The target is Orphan protein, with the sequence: MTLSDYLEKLANEPKSIEFTDTMAIIDTHYRFTPCAFNNHGLLSAASENNGSCKIFAFAKLNQLSKQNTLDCFGQFYHQDVLNNPKGSDHMNIRTFMLAPEVTPFLGVTFTGEPLKAI

The starting minibinder is: SRLERELAELERLHERHFARLAELYELAAAVAGRTLPSIASLAEDPNNPYAPEIARYYEIVLDLQERARAVREQIERERRQ

Computed backbone of the complex, before any changes:
Amino acid sequence: MTLSDYLEKLANEPKSIEFTDTMAIIDTHYRFTPCAFNNHGLLSAASENNGSCKIFAFAKLNQLSKQNTLDCFGQFYHQDVLNNPKGSDHMNIRTFMLAPEVTPFLGVTFTGEPLKAI
Amino acid sequence: SRLERELAELERLHERHFARLAELYELAAAVAGRTLPSIASLAEDPNNPYAPEIARYYEIVLDLQERARAVREQIERERRQ
């Protein structure tokens, strides 16, 4: 699947996105280097929460909306989080959901460059 | 338009209040010295000294999100007419 095909599917059929689809697209088109990151006050060390690190970096590089960024998490967002709004799992998703719609990445920072396009 | 200006104001308020909420969460995490539960759960934790202020800003952020969602939906309805 090309990056353009993935982005089109994300825009048109967001509920059909699975987390493994997102991981495959990122790993195919980018070289990942683990780094520490801050998600609106939720801190992760390098190599912690690599899925979130990849998705937030991917979303920033491709200028994704807040909603499409959440959709990249697939079933972890659409099922685990949305079916249990007061749960304590998937903290990176739950924190990012509260971010502003227009500027969702203002509080998302990295200590390095986790994704480099191949 | 008037709805677009209202949406912009709601988004500004959301950004401001969420920035404070994020700061409070960082402070709560620093005091605890560990990964904390969700903001919703933390707002109800009687042992966290930031819980009352987190609860207040959490409710404000949720209200602003819903109000902004409603205004966006109204803008879209008027554009389809």

All structures and outcomes here are computed predictions, and no affinity has been measured.

The first mutant is L36F, in a binder loop where the leucine only grazes target M91. Predicted affinity rises sharply, and this becomes the baseline. F36 itself only brushes target L43, but the binder shifts: its F18 and Y25 now rest against target T95, with Y25 also forming a hydrogen bond there, while some contacts with target P100 and V102 are lost. The benefit probably comes from this repositioning.

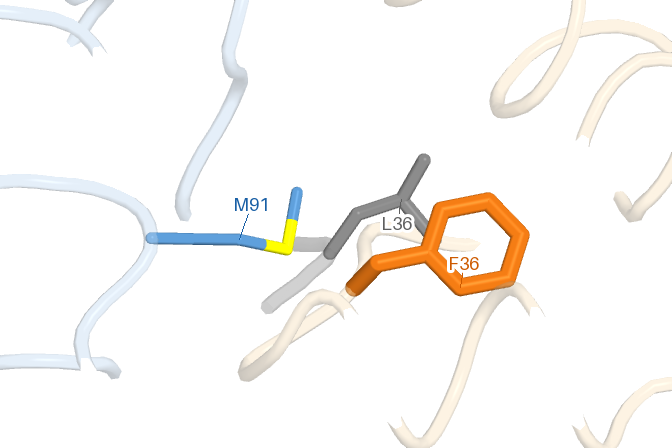
L36F near target M91, with the old binder laid onto the new pose, the old side chain gray, the new one orange and target residues blue. In every panel, a dashed line is a polar contact in that particular model; a bond that most other predictions lack is treated as absent in the text.

Next comes E26R+S38D. Binder E26, in helix 1, lies against target G41, and loop residue S38 lightly touches target S88 and M91. The pair is predicted to be strongly deleterious and is dropped. No reliable pose emerges, and the effects of the two charge changes cannot be separated.

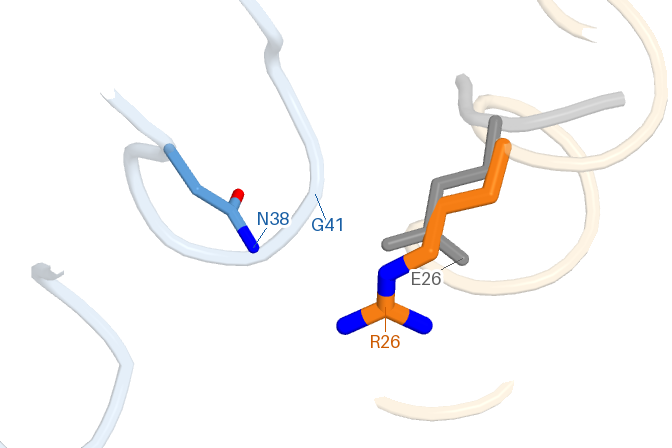
E26R with target N38 and G41.

E26R+Q65Y combines the same charge reversal with a mutation in helix 3, where Q65 hydrogen-bonds to the backbone of target M97 and contacts target L98. Predicted affinity rises, and both mutations join the baseline. R26 only skims target G41, while Y65 gives up the hydrogen bond and lies against M97 and L98. An aromatic ring plausibly suits these nonpolar side chains, although neither mutation is tested alone. Since R26 is tolerated here, suspicion for the previous loss moves toward S38D.

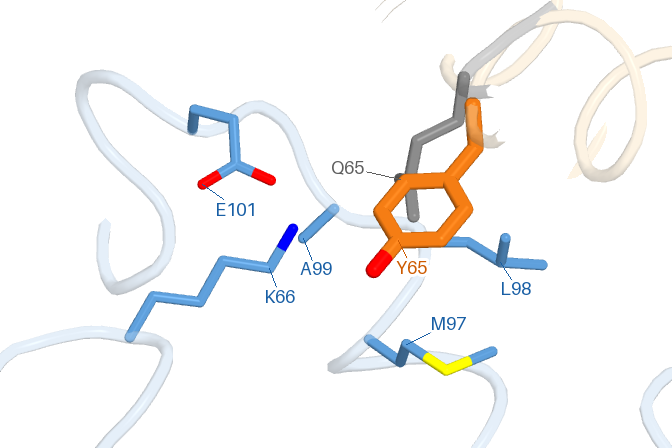
Q65Y with target K66, M97, L98, A99 and E101.

E66Q removes a charge from helix 3, where the glutamate just reaches target P85. It is predicted to be neutral, so the baseline stays. Q66 keeps the same marginal contact, which may be why the charge matters little. Elsewhere, binder L62 gains contact with target K86, and binder Y25 loses its packing against target T95.

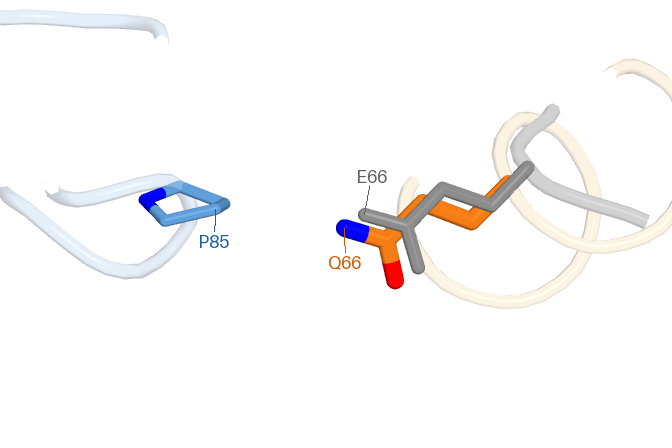
E66Q beside target P85.

Y65F takes the hydroxyl off the binder ring that covers target M97 and L98. Predicted affinity is essentially unchanged, and Y65 is retained. Phenylalanine covers the same residues, suggesting that the ring does the useful work.

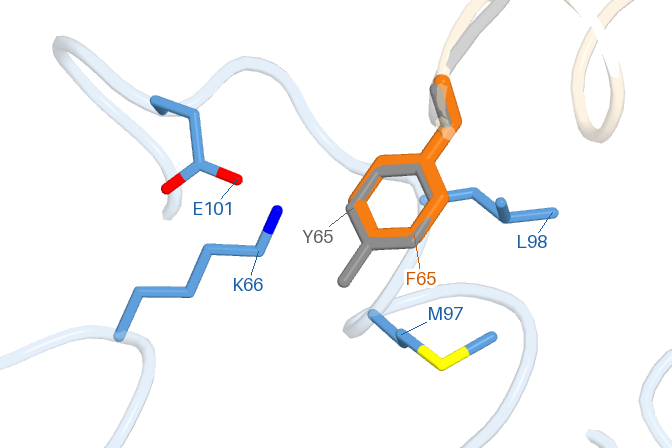
Y65F with target K66, M97, L98 and E101.

In A22R+E66D, the helix 1 alanine being replaced grazes target H40 and G41, and the glutamate grazes target P85. Predicted affinity falls steeply, and the pair is discarded. R22 presses against H40, while the shorter D66 has no lasting target contact. Given the tolerance for E66Q, the bulky arginine is the likelier cause.

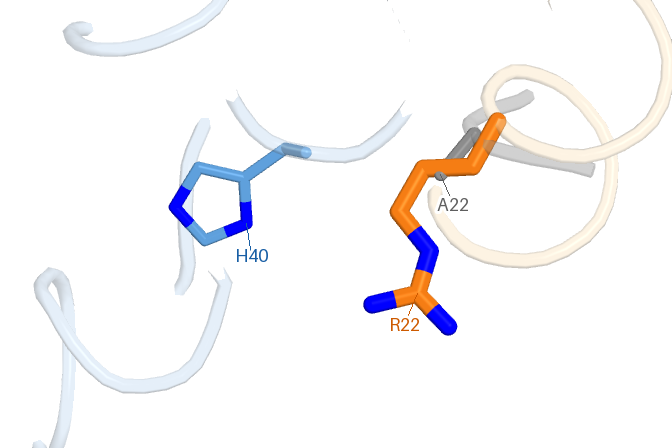
A22R beside target H40.

L42E+L62G replaces two binder leucines. L42, in helix 2, lightly touches the target's own L42, and L62, in helix 3, sits against target P85 and L98. This mutant is predicted to be highly deleterious and is not kept. Its placement on the target is uncertain. Glycine removes a nonpolar contact and may loosen the helix, while glutamate brings charge near a hydrophobic side chain, so either could be responsible.

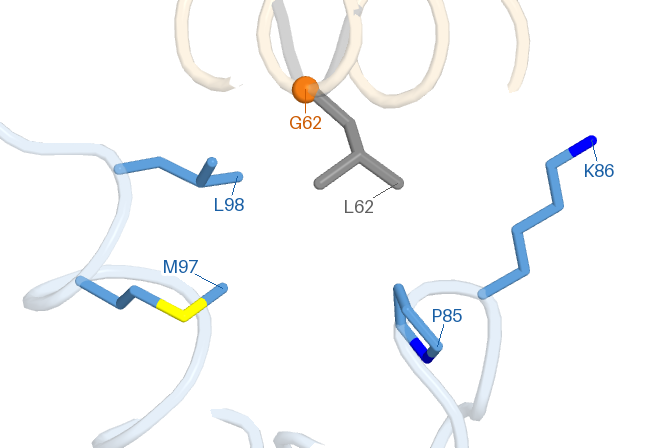
L62G, laid onto the earlier design's pose, with target P85, K86, M97 and L98.

V61L enlarges a helix 3 side chain that contacts target L98. Predicted affinity holds steady, and the baseline keeps valine. Leucine meets the same residue, so either aliphatic side chain seems adequate. Binder H14 gains packing with L98 and binder Y58 a hydrogen bond to target R94, without evident benefit.

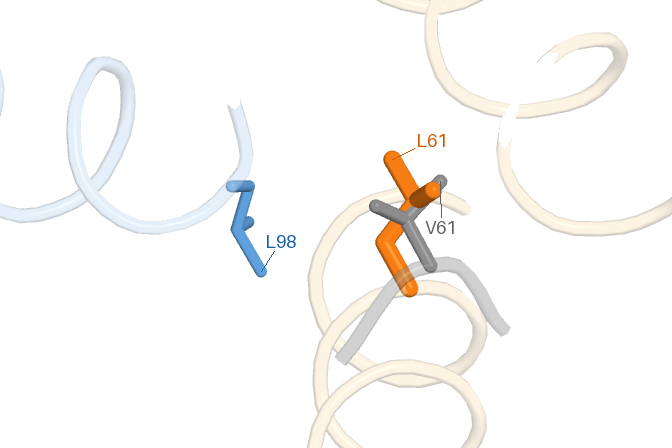
V61L beside target L98.

Now consider Y25F+L42G. Binder Y25, in helix 1, spans target G41, L42, M91 and T95, while binder L42 only brushes target L42. The combination is predicted to be neutral and is not carried forward. F25 keeps target G41 and L42, and G42 makes no stable contact. Binder A29 and L62 pick up target L43 and K86, respectively, perhaps offsetting the losses. The binder's leucine at 42 looks dispensable, though that does not show that a charge is acceptable there.

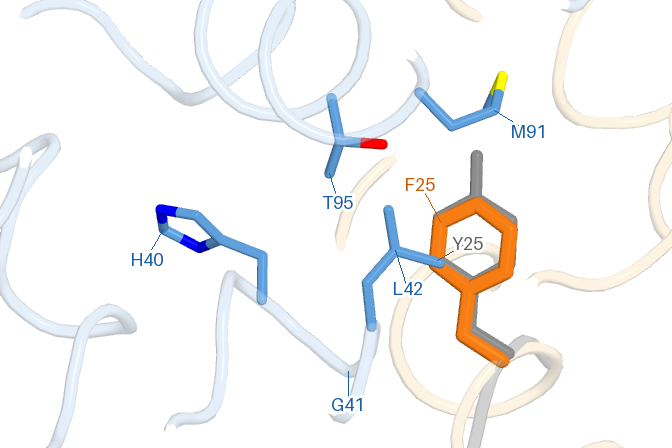
Y25F with target H40, G41, L42, M91 and T95.

E66V puts a branched, nonpolar residue in place of the binder glutamate near target P85. There is little change in predicted affinity, and the baseline stands. V66 has no persistent target contact, consistent with a peripheral position. A salt bridge appears between binder R72 and target E101 but brings no clear net gain.

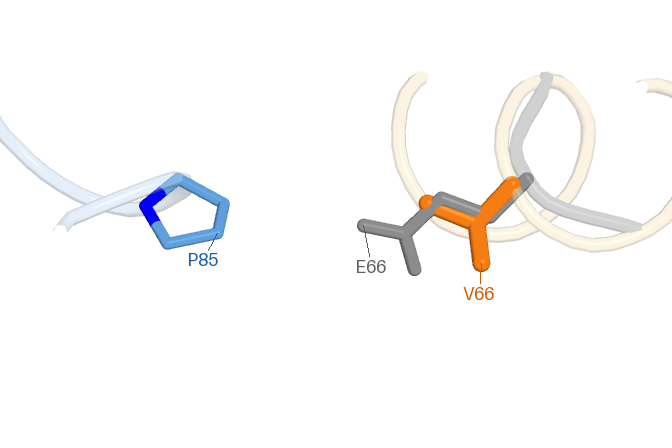
E66V near target P85.

A22R alone replaces the small binder side chain next to target H40 and G41. Predicted affinity falls sharply, so alanine stays. R22 again lies against H40, and binder L62 gains contact with target K86. Arginine is therefore enough to cause a large loss without E66D. Its bulk or charge probably fits poorly where helix 1 approaches this target loop, even though it adds contact.

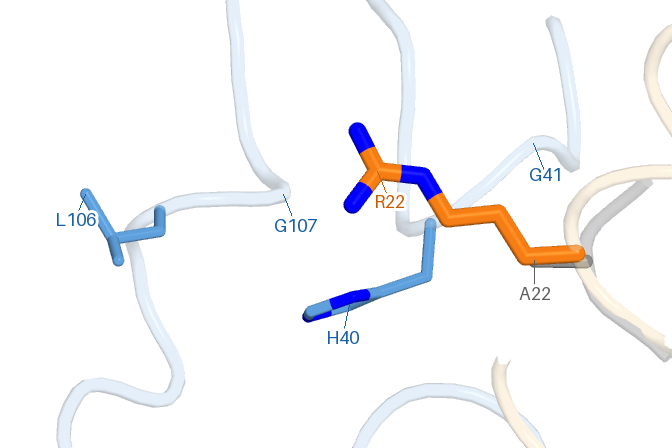
A22R with target H40, G41, L106 and G107.

F18G removes a helix 1 ring that touches target H40, T95, L98, A99 and P100. The mutation is predicted to be severely deleterious and is rejected. No dependable binding arrangement is found. The ring likely anchors the binder between these target segments, and glycine may also destabilize the helix.

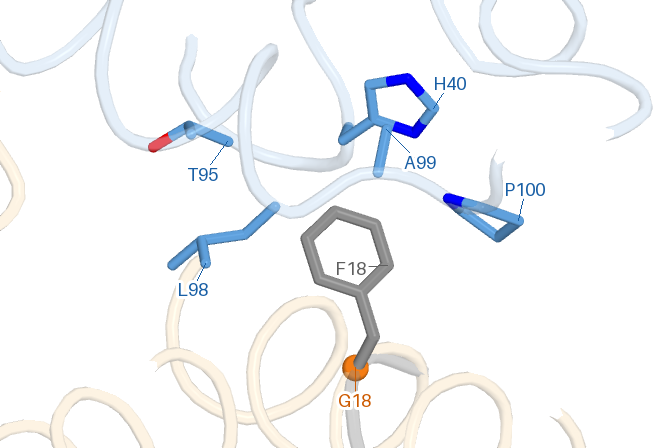
F18G, laid onto the earlier design's pose, with target H40, T95, L98, A99 and P100.

A22L+S38E changes the binder alanine beside target H40 and G41, along with a loop serine that has no regular target contact in this baseline. A large fall in predicted affinity follows, and neither mutation is kept. The pose is unresolved. Crowding at position 22 would agree with A22R, but an acidic residue at 38 is also under suspicion.

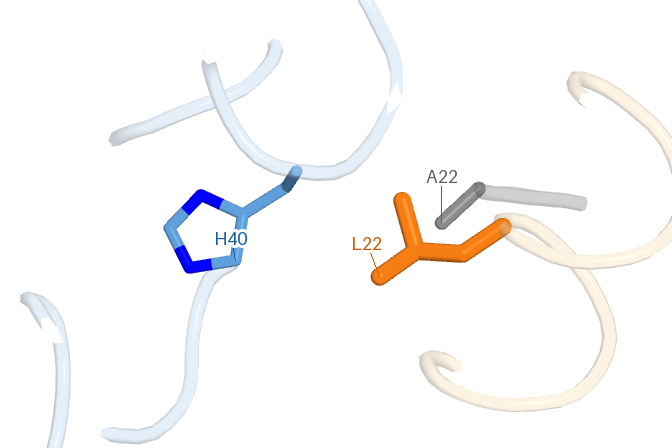
A22L beside target H40.

P37T+Y65E alters a binder loop proline that skims target N49 and the tyrosine lying over target M97 and L98. Together they are predicted to be strongly deleterious, leaving the baseline in place. There is no trustworthy pose to inspect. A carboxylate should be a poor substitute for a ring on that nonpolar patch, although losing proline could also make the loop more flexible.

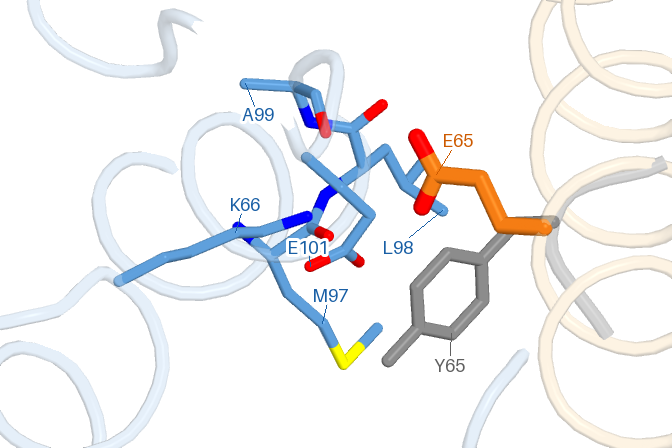
Y65E, laid onto the earlier design's pose, with target K66, M97, L98, A99 and E101.

L42F introduces a ring in binder helix 2, where the leucine makes glancing contact with target L42. Predicted affinity stays about level, and leucine is retained. The phenylalanine's contact is just as slight, so the extra bulk appears to find little use.

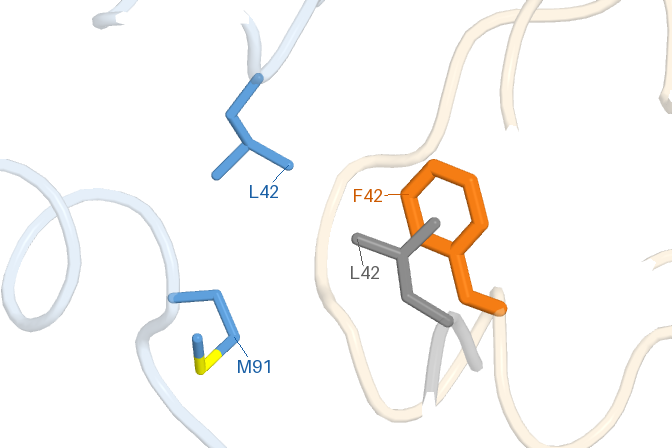
Binder mutation L42F with target L42 and M91.

S38A+Y65N trims the binder's loop serine, which lacks a steady target partner, and puts a short amide in place of the ring on target M97 and L98. Predicted affinity falls a long way, and the mutant is set aside. A38 now contacts target S88, but N65 leaves the nonpolar patch and only grazes target K66. Losing the ring is the likelier explanation, though the pairing prevents a firm assignment.

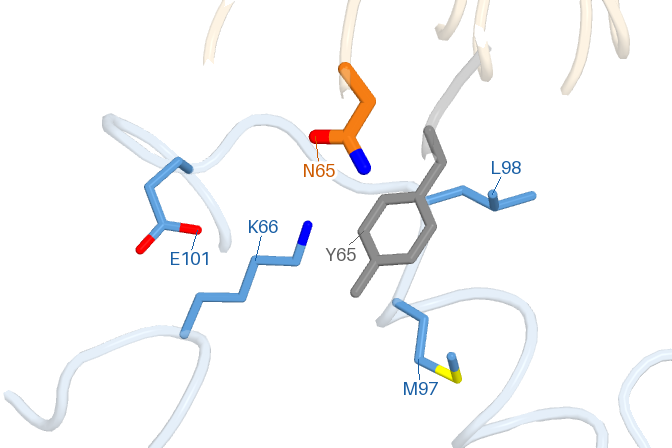
Y65N with target K66, M97, L98 and E101.

The best design overall carries E26R+L36F+Q65Y. Its interface is modelled with confidence, and its predicted affinity is far above that of the start.

Its sequence is: SRLERELAELERLHERHFARLAELYRLAAAVAGRTFPSIASLAEDPNNPYAPEIARYYEIVLDLYERARAVREQIERERRQ

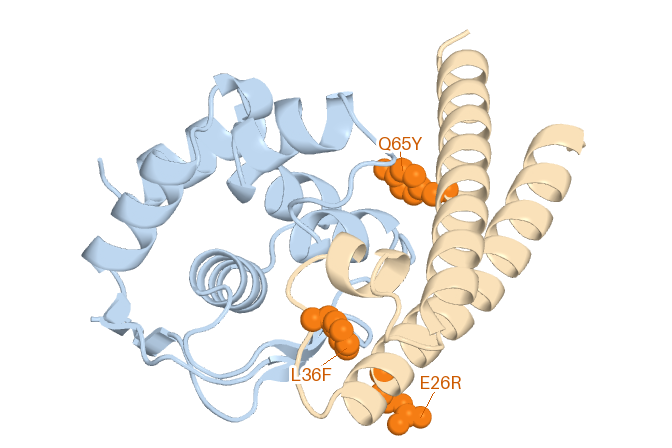
The whole final complex, with the target pale blue, the binder pale orange and side chains that differ from the start as orange spheres.

The predictions favor a binder that surrounds target L98 with aromatic and aliphatic side chains. That means keeping phenylalanine at binder position 18, tyrosine or phenylalanine at 65, valine or leucine at 61, and probably leucine at 62. Binder Y58 joins this cluster and hydrogen-bonds to the backbone of target P85, while binder H14 does the same with the backbone of L98, though neither is tested by mutation.

Beyond that cluster, the predictions favor phenylalanine at binder position 36, apparently for its effect on the pose, and accept either tyrosine or phenylalanine at 25 against target G41 and L42. Binder T35 and I39, also untested, extend the interface: T35 contacts target L43 and S44 and hydrogen-bonds to E48, and I39 rests on target S88 and M91. Binder positions 42 and 66 tolerate several substitutions without gain, and R26 has no demonstrated benefit of its own. The changes to avoid are a large side chain in place of A22 and removal of the ring at 18. With less certainty, because they come only from paired mutations, the predictions also argue against acidic residues at 38, glycine at 62 and small polar or acidic residues at 65.